Designing a minibinder for a Cytophagales acetyltransferase

How does a small helical protein grip a surface where acidic side chains and exposed backbone lie beside a small greasy patch? Polar groups need partners to replace the water they lose, while the patch needs a close fit. The target is an acetyltransferase, a ribosomal protein N-acetylase from Cytophagales. All structures and outcomes here are computed, and none has been tested experimentally.

Target sequence: MKILETERLIIEEANLSDASFFLRLLNSPNWLEFIGDRNIKSLEDATKYVQESLIGSYKEKGFGFYKMSLRANNEPIGAIGFLKREYLEFPDIGYAILPNYESKGYVSEAAKAVLEYGKNKLQLKEIVAFTTEENLASQKILLKIGLYFIDKRILDGEECVYYSTEKC

Starting binder, 78 residues: MRSIAEIVGSPEFRELVERVKEVLRAYPELTPEERKRVFRGMLRSKFPGVNFKEAFRRLQRSRDDPYIRAFLEELLDR

Backbone model:
């Protein structure tokens, strides 16, 4: 199901035919750092992940992680969307992109559109994000897409810098 | 809750190290700083609640173990 398009990107719900792409993405540096290691080692693992964690989230929560593809040739390059974590009050926006597509403005282009979708279509009143203090690149993206720095806090045992769509 | 020493000495930690090595070898262009961030993310996933700075400091003090030394070289060197 297509969620939205941007100038260069298609953002859509994942389906089972995307399993091989997600196998590659879930073992890429940005996914492992930003989203977390899901221990996906085979196509079977990836298929189960897509079915249970992605498609399951769309059905249960009405949102989740979406495949991000180039509009020009339908090449999948990453994923972006919302996660609801038990230790956070609000959904957080997350993203991962394959290394070959970094530093081309794709993440900020997608994230601006996805935030708008979350607020306007999904009626999410507040969307948050967090990263490490040392990850200046991620912090710059969060500011660029319109999130406000809130504070430093400990989330799941680790110190992070916390951002929100709302100032307070 | 397991101590940092218990975690670093565990078979589960050795499994994590091997998986980290696989990722680093698949992405040789990563800088040492990027490699540390990947390791931190994977450590947090495997051992929720573990303080990365303390775990990393423990590893650096364990360089007399050839396995740990080799891992740190792969993580911090080109």
């Amino acid at each position: 199901m297509k969620i939205l398009e941007t100038e260069r990107l298609i953002i859509e719900e994942a389906n089972l035919s995307d399993a091989s792409f997600f196998l590659r993405l879930l073992n890429s540096p940005n996914w492992l750092e930003f989203i977390g290691d899901r221990n996906i080692k085979s196509l079977e693992d990836a298929t189960k992940y897509v079915q249970e964690s992605l498609i399951g989230s769309y059905k249960e929560k009405g949102f989740g992680f979406y495949k991000m593809s180039l509009r020009a040739n339908n090449e999948p390059i990453g994923a972006i969307g919302f996660l609801k974590r038990e230790y956070l009050e609000f959904p957080d926006i997350g993203y991962a992109i394959l290394p070959n597509y970094e530093s081309k403005g794709y993440v900020s282009e997608a994230a601006k559109a996805v935030l708008e979708y979350g607020k306007n279509k999904l009626q999410l009143k507040e969307i948050v994000a967090f990263t490490t203090e040392e990850n200046l690149a991620s912090q710059k993206i969060l500011l660029k897409i319109g999130l406000y720095f809130i504070d430093k806090r400990i989330l799941d045992g680790e110190e992070c810098v916390y951002y929100s769509t709302e100032k307070c | 809750m397991r101590s940092i020493a218990e975690i670093v000495g565990s078979p589960e930690f050795r499994e994590l190290v091997e998986r980290v090595k696989e990722v680093l070898r698949a992405y040789p262009e990563l800088t040492p700083e990027e490699r540390k961030r990947v390791f931190r993310g994977m450590l947090r996933s495997k051992f929720p609640g573990v303080n990365f700075k303390e775990a990393f400091r423990r590893l650096q003090r364990s360089r007399d173990d050839p396995y740990i030394r080799a891992f740190l070289e792969e993580l911090l060197d080109r």

Each step changes the reference, the best binder so far. Residues belong to the binder unless marked as the target's.

Step 1. Q: True or false: L30F, R37L and G41A weaken predicted binding. A: True, greatly, and no reliable pose emerges. In the reference, loop residue Leu30 rests on target Pro29, while in helix 3 Arg37 pairs with target Glu33 and Gly41 grazes target Leu32 and Glu33. Lost charge or added bulk could be responsible. The starting design stays.

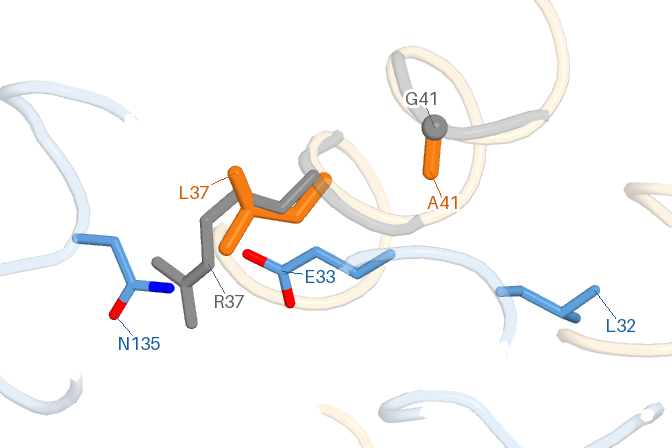
G41A and R37L, overlaid on the reference pose near target Leu32, Glu33 and Asn135, with old side chains gray, new ones orange and target residues blue. The close-ups each come from a single predicted structure, whose polar contacts are dashed; the text follows the consensus of the predictions, so the two can differ.

Step 2. Q: How would binding shift with L30K, R37H and V38L? A: It is predicted to strengthen. Lys30 keeps the contact with target Pro29. His37 trades the salt bridge to target Glu33 for packing on target Glu134 and Asn135. Leu38, in helix 3, adds target Glu33 to its contacts with target Pro29 and Leu32. Elsewhere, Arg44 gains bonds to target Asp156, while Tyr27 and Met42 each lose a contact. All three changes carry forward, with none individually credited.

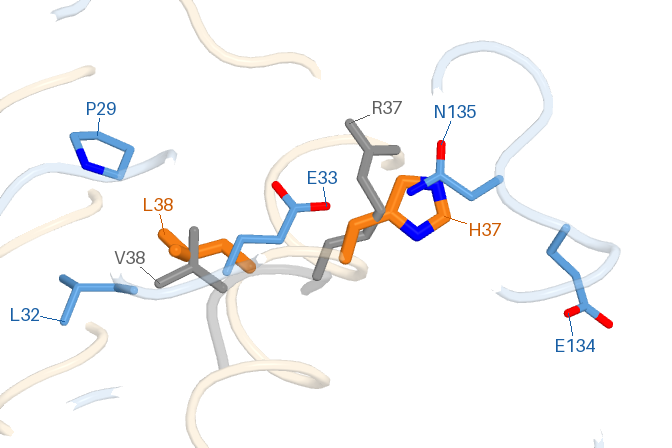
V38L and R37H beside target Pro29, Leu32, Glu33, Glu134 and Asn135.

Step 3. Q: Weaker or stronger: the binder with H37R, L38V and R78Q? A: Stronger, by prediction. Arg37 recovers its salt bridge to target Glu33 and touches target Asn135, Val38 draws back to target Pro29 alone, and Tyr27 regains target Ser28. Terminal position 78 makes no steady contact either way. The restored charge pair plausibly helps. This becomes the reference, retaining Lys30.

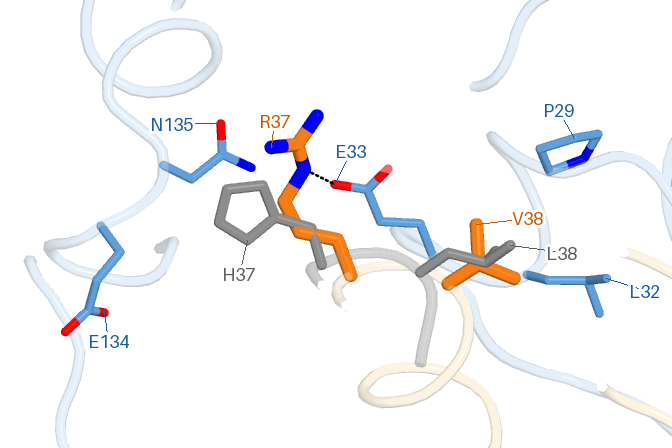
L38V and H37R among target Pro29, Leu32, Glu33, Glu134 and Asn135.

Step 4. Q: Would you expect V23T, R37I and P48R to help engagement? A: No, they should hinder it badly, and the placement becomes uncertain. Threonine brings a hydroxyl where Val23, in helix 2, meets greasy target Leu32. Isoleucine cannot form Arg37's salt bridge, and loop residue Pro48 only skims target Asp156. Any of these may matter, and all are dropped.

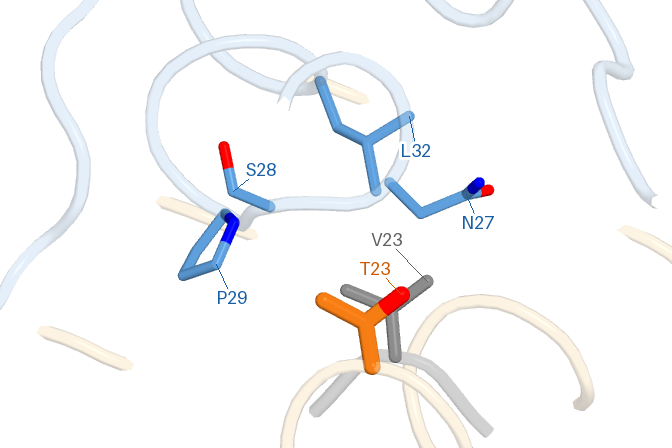
V23T near target Asn27, Ser28, Pro29 and Leu32.

Step 5. Q: Keep, cut or indifferent: R40K, R44V and F52W? A: Cut; predicted binding worsens sharply. In helix 3, Arg40 and Arg44 both pair with target Glu158, and Arg44 also bonds to target Asp156 and the backbone of target Leu155. Lys40 and Val44 hardly reach the target. In helix 4, Trp52 loses Phe52's backbone hydrogen bond to target Glu158, and Lys53 loses target Glu134. Dismantling this polar network probably outweighs Lys30's new contact with target Pro99.

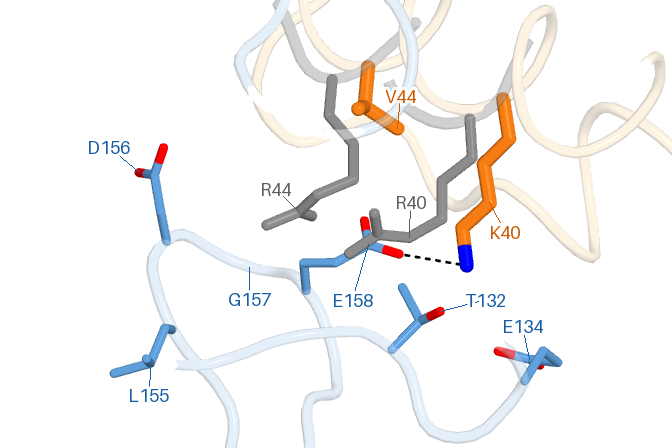
R44V and R40K facing target Thr132, Glu134 and Leu155 through Glu158.

Step 6. Q: True or false: V38I, R40K and K53I weaken predicted binding. A: True, by a wide margin. Ile38 still touches target Pro29, but Lys40 gives up target Thr132 and Glu158, and Ile53 cannot pair with target Glu134. The pose shifts, and Arg44 loses target Leu155 and Asp156. Lysine's charge alone apparently cannot replace arginine's reach and forked tip at position 40. The reference stands.

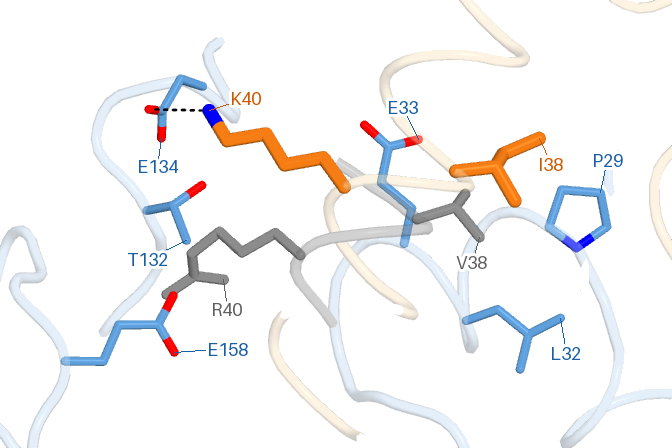
V38I and R40K with target Pro29, Leu32, Glu33, Thr132, Glu134 and Glu158.

Step 7. Q: How would binding shift with R19Y, V23A and G49R? A: It would likely weaken greatly, with no dependable docking. Arg19, in helix 2, hydrogen-bonds to target Asn27 and pairs with target Asp37; tyrosine lacks that charge. Ala23 offers target Leu32 less surface, and arginine may crowd the loop where Gly49 brushes target Asp156 and Gly157. None is kept.

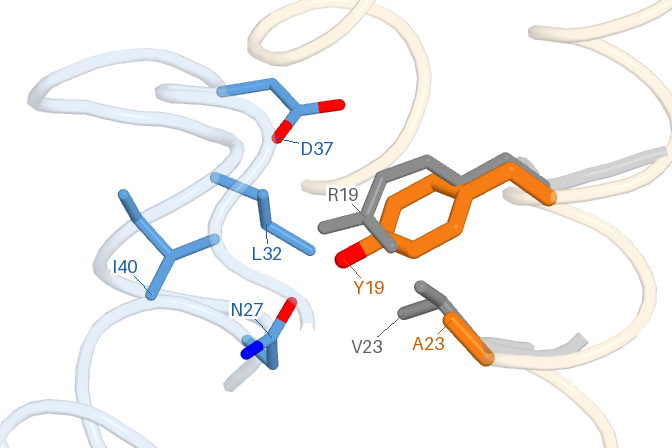
R19Y and V23A, overlaid on the reference pose by target Asn27, Leu32, Asp37 and Ile40.

Step 8. Q: Weaker or stronger: the binder with R19L, S45A and V50L? A: Much weaker in the prediction, which settles on no clear arrangement. Leucine removes Arg19's charge, and alanine removes the hydroxyl of Ser45, a helix 3 residue bonded to the backbone of target Asp37. That aspartate may thus lose both polar partners. Loop residue Val50 has no steady contact to lose. The reference stays.

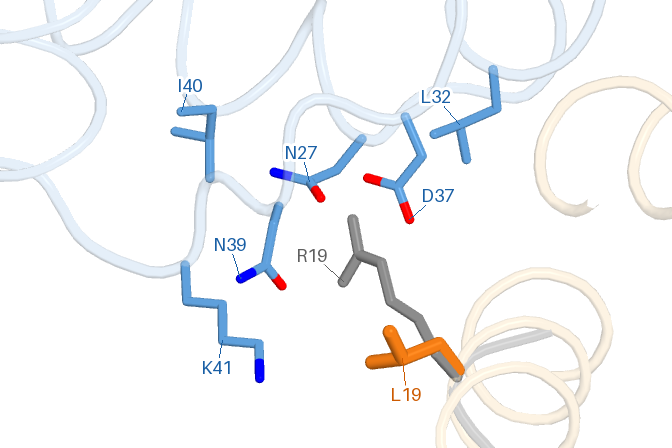
R19L, overlaid on the reference pose near target Asn27, Leu32 and Asp37.

Step 9. Q: Would you expect V38I, M42G and N51S to help engagement? A: No, they should hinder it severely, leaving the pose in doubt. Ile38 adds bulk by target Pro29. Glycine removes Met42's packing on target Leu32 and Asp37 and may loosen helix 3. Serine may be too short for loop residue Asn51's bond to the backbone of target Gly157. All are discarded.

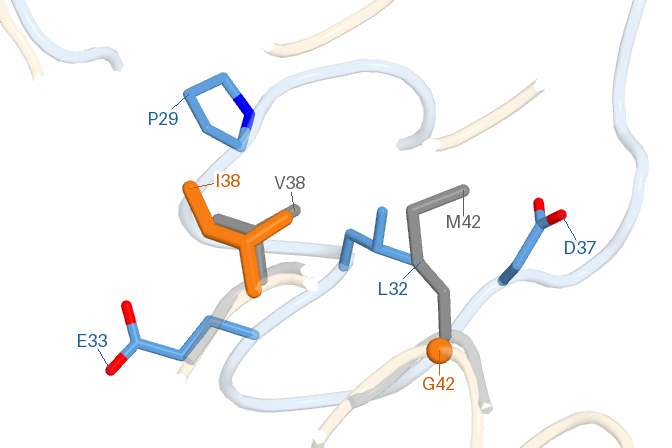
V38I and M42G beside target Pro29, Leu32, Glu33 and Asp37.

Step 10. Q: Keep, cut or indifferent: R37K, V38L and R44F? A: Cut; modelled binding falls steeply. Lys37 only grazes target Glu33 and Glu134. Phe44 lies against target Glu158 without arginine's salt bridges or hydrogen bonds. Lys30 also loses a salt bridge to target Glu102, and Tyr27 and Ser45 lose some packing. Leu38, touching target Pro29 and Glu33, was tolerated in step 2, so the arginine replacements are likelier causes.

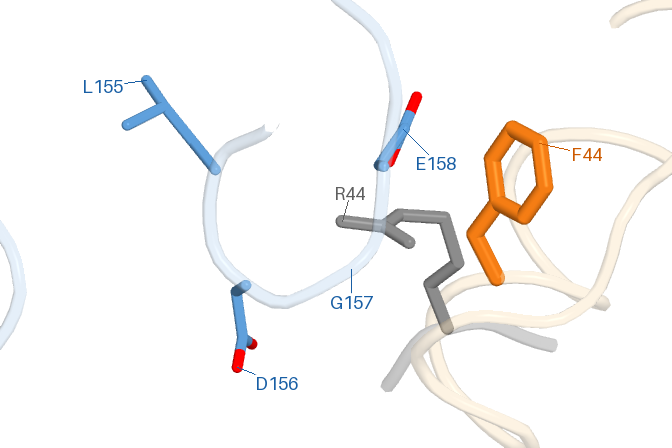
R44F facing target Leu155, Asp156, Gly157 and Glu158.

Step 11. Q: True or false: E34R, S45D and K53R weaken predicted binding. A: True, heavily, and no trustworthy complex results. Ser45 sits against target Gly36 and Asp37, where another aspartate would probably be repelled. Arg53 retains the charge Lys53 offers target Glu134, and Glu34, in helix 3, has no steady contact. Suspicion falls on S45D, but the whole set is dropped.

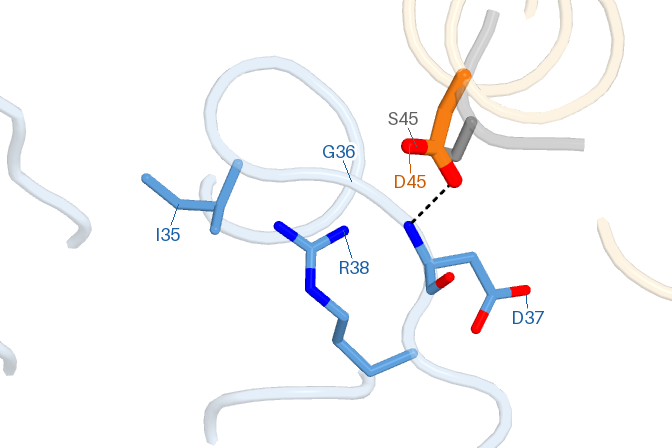
S45D beside target Ile35, Gly36, Asp37 and Arg38.

Step 12. Q: How would binding shift with Y27F, G41V and F52W? A: It would likely weaken drastically, with no convincing pose. Loop residue Tyr27 covers target Ser28, Pro29 and Pro99, and phenylalanine keeps its ring. Valine may crowd Gly41's spot by target Leu32, Glu33 and Gly36, while tryptophan may disturb the backbone bond from position 52 to target Glu158. The reference holds.

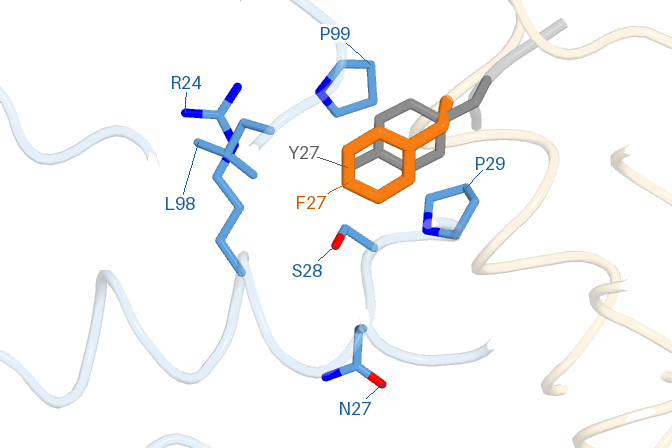
Y27F near target Ser28, Pro29, Leu98 and Pro99.

Step 13. Q: Weaker or stronger: the binder with V38D, P48R and F52K? A: Far weaker as modelled, and its position is unresolved. Asp38 would put a charge against nonpolar target Pro29, near acidic target Glu33. Replacing Pro48 and Phe52 may also unsettle the segment facing target Asp156 and Glu158. None carries forward.

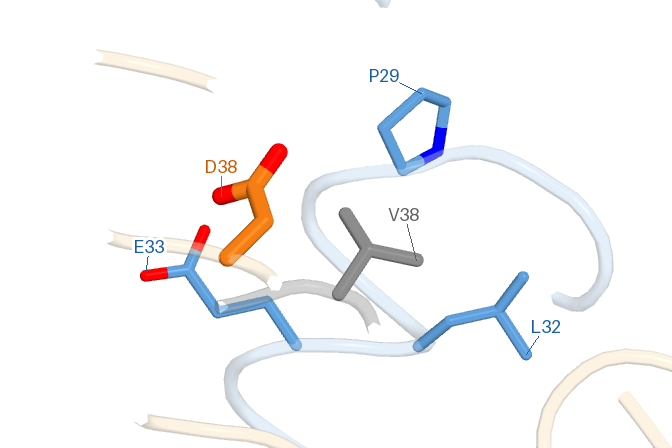
V38D, overlaid on the reference pose by target Pro29, Leu32 and Glu33.

Step 14. Q: Would you expect R37Y, R40Y and M42F to help engagement? A: No, they should hinder it greatly, and no firm pose appears. The tyrosines cannot form salt bridges to target Glu33 and Glu158, and a rigid ring may fit target Leu32 less well than flexible Met42. The reference remains.

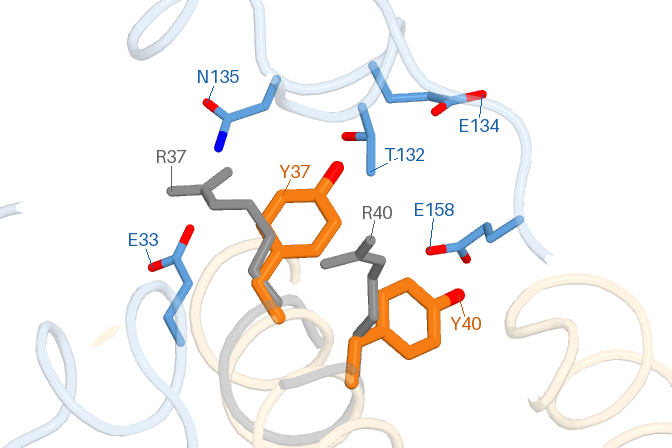
R37Y and R40Y, overlaid on the reference pose near target Glu33, Thr132, Asn135 and Glu158.

Step 15. Q: Keep, cut or indifferent: R19N, V23I and Y27E? A: Cut; predicted binding is far poorer, with no credible docking. Asn19 lacks the charge for target Asp37, Ile23 adds bulk at target Leu32, and Glu27 replaces the ring on target Pro29 and Pro99 with an acid that probably suits them poorly.

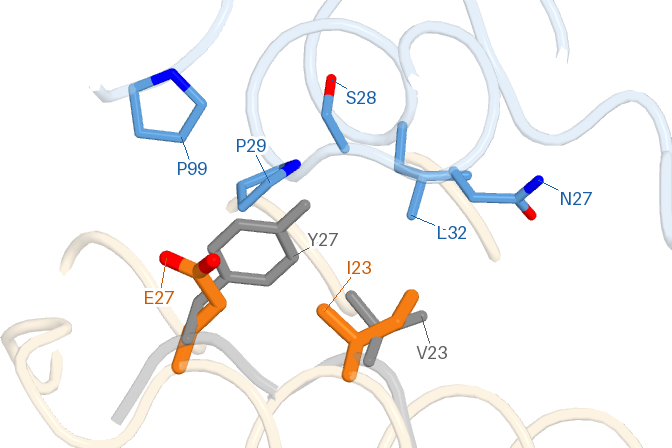
Y27E and V23I beside target Asn27, Ser28, Pro29, Leu32 and Pro99.

The best design comes from step 3, with a confidently modelled interface and far better predicted binding than the start. It differs only by L30K and R78Q. Lys30, touching target Pro29 and pairing with target Glu102, is the likelier contributor, though neither change is tested alone.

Final binder: MRSIAEIVGSPEFRELVERVKEVLRAYPEKTPEERKRVFRGMLRSKFPGVNFKEAFRRLQRSRDDPYIRAFLEELLDQ

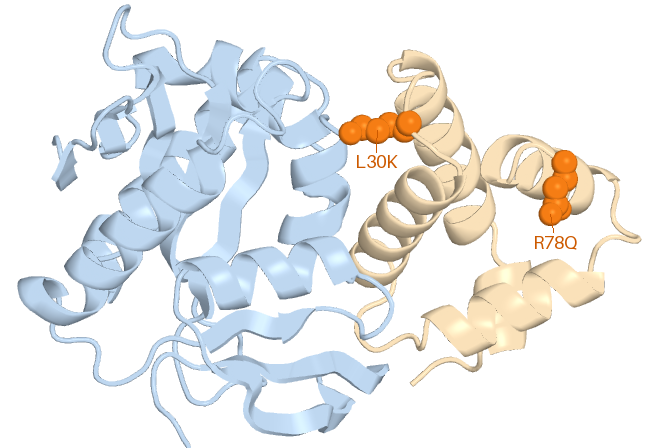
The final complex, with the target pale blue, the binder pale orange and side chains that differ from the start as orange spheres.

What does this target want? Since changes come in groups, single-position preferences are inferences. The predictions favor positive side chains facing the target's acids: Arg19 for Asp37, Lys30 for Glu102, Arg37 for Glu33, Arg40 for Glu158, Arg44 for Asp156 and Glu158, and Lys53 for Glu134. They favor the binder's Val23, Tyr27, Val38 and Met42 over the patch around target Pro29 and Leu32, with tiny Gly41 alongside. Ser45 and Asn51 supply small polar partners for target backbone, and Phe52 bonds through its own. The predictions disfavor sets that put acids at 27, 38 or 45, add bulk at 41, or trade interface arginines for lysine or greasy side chains.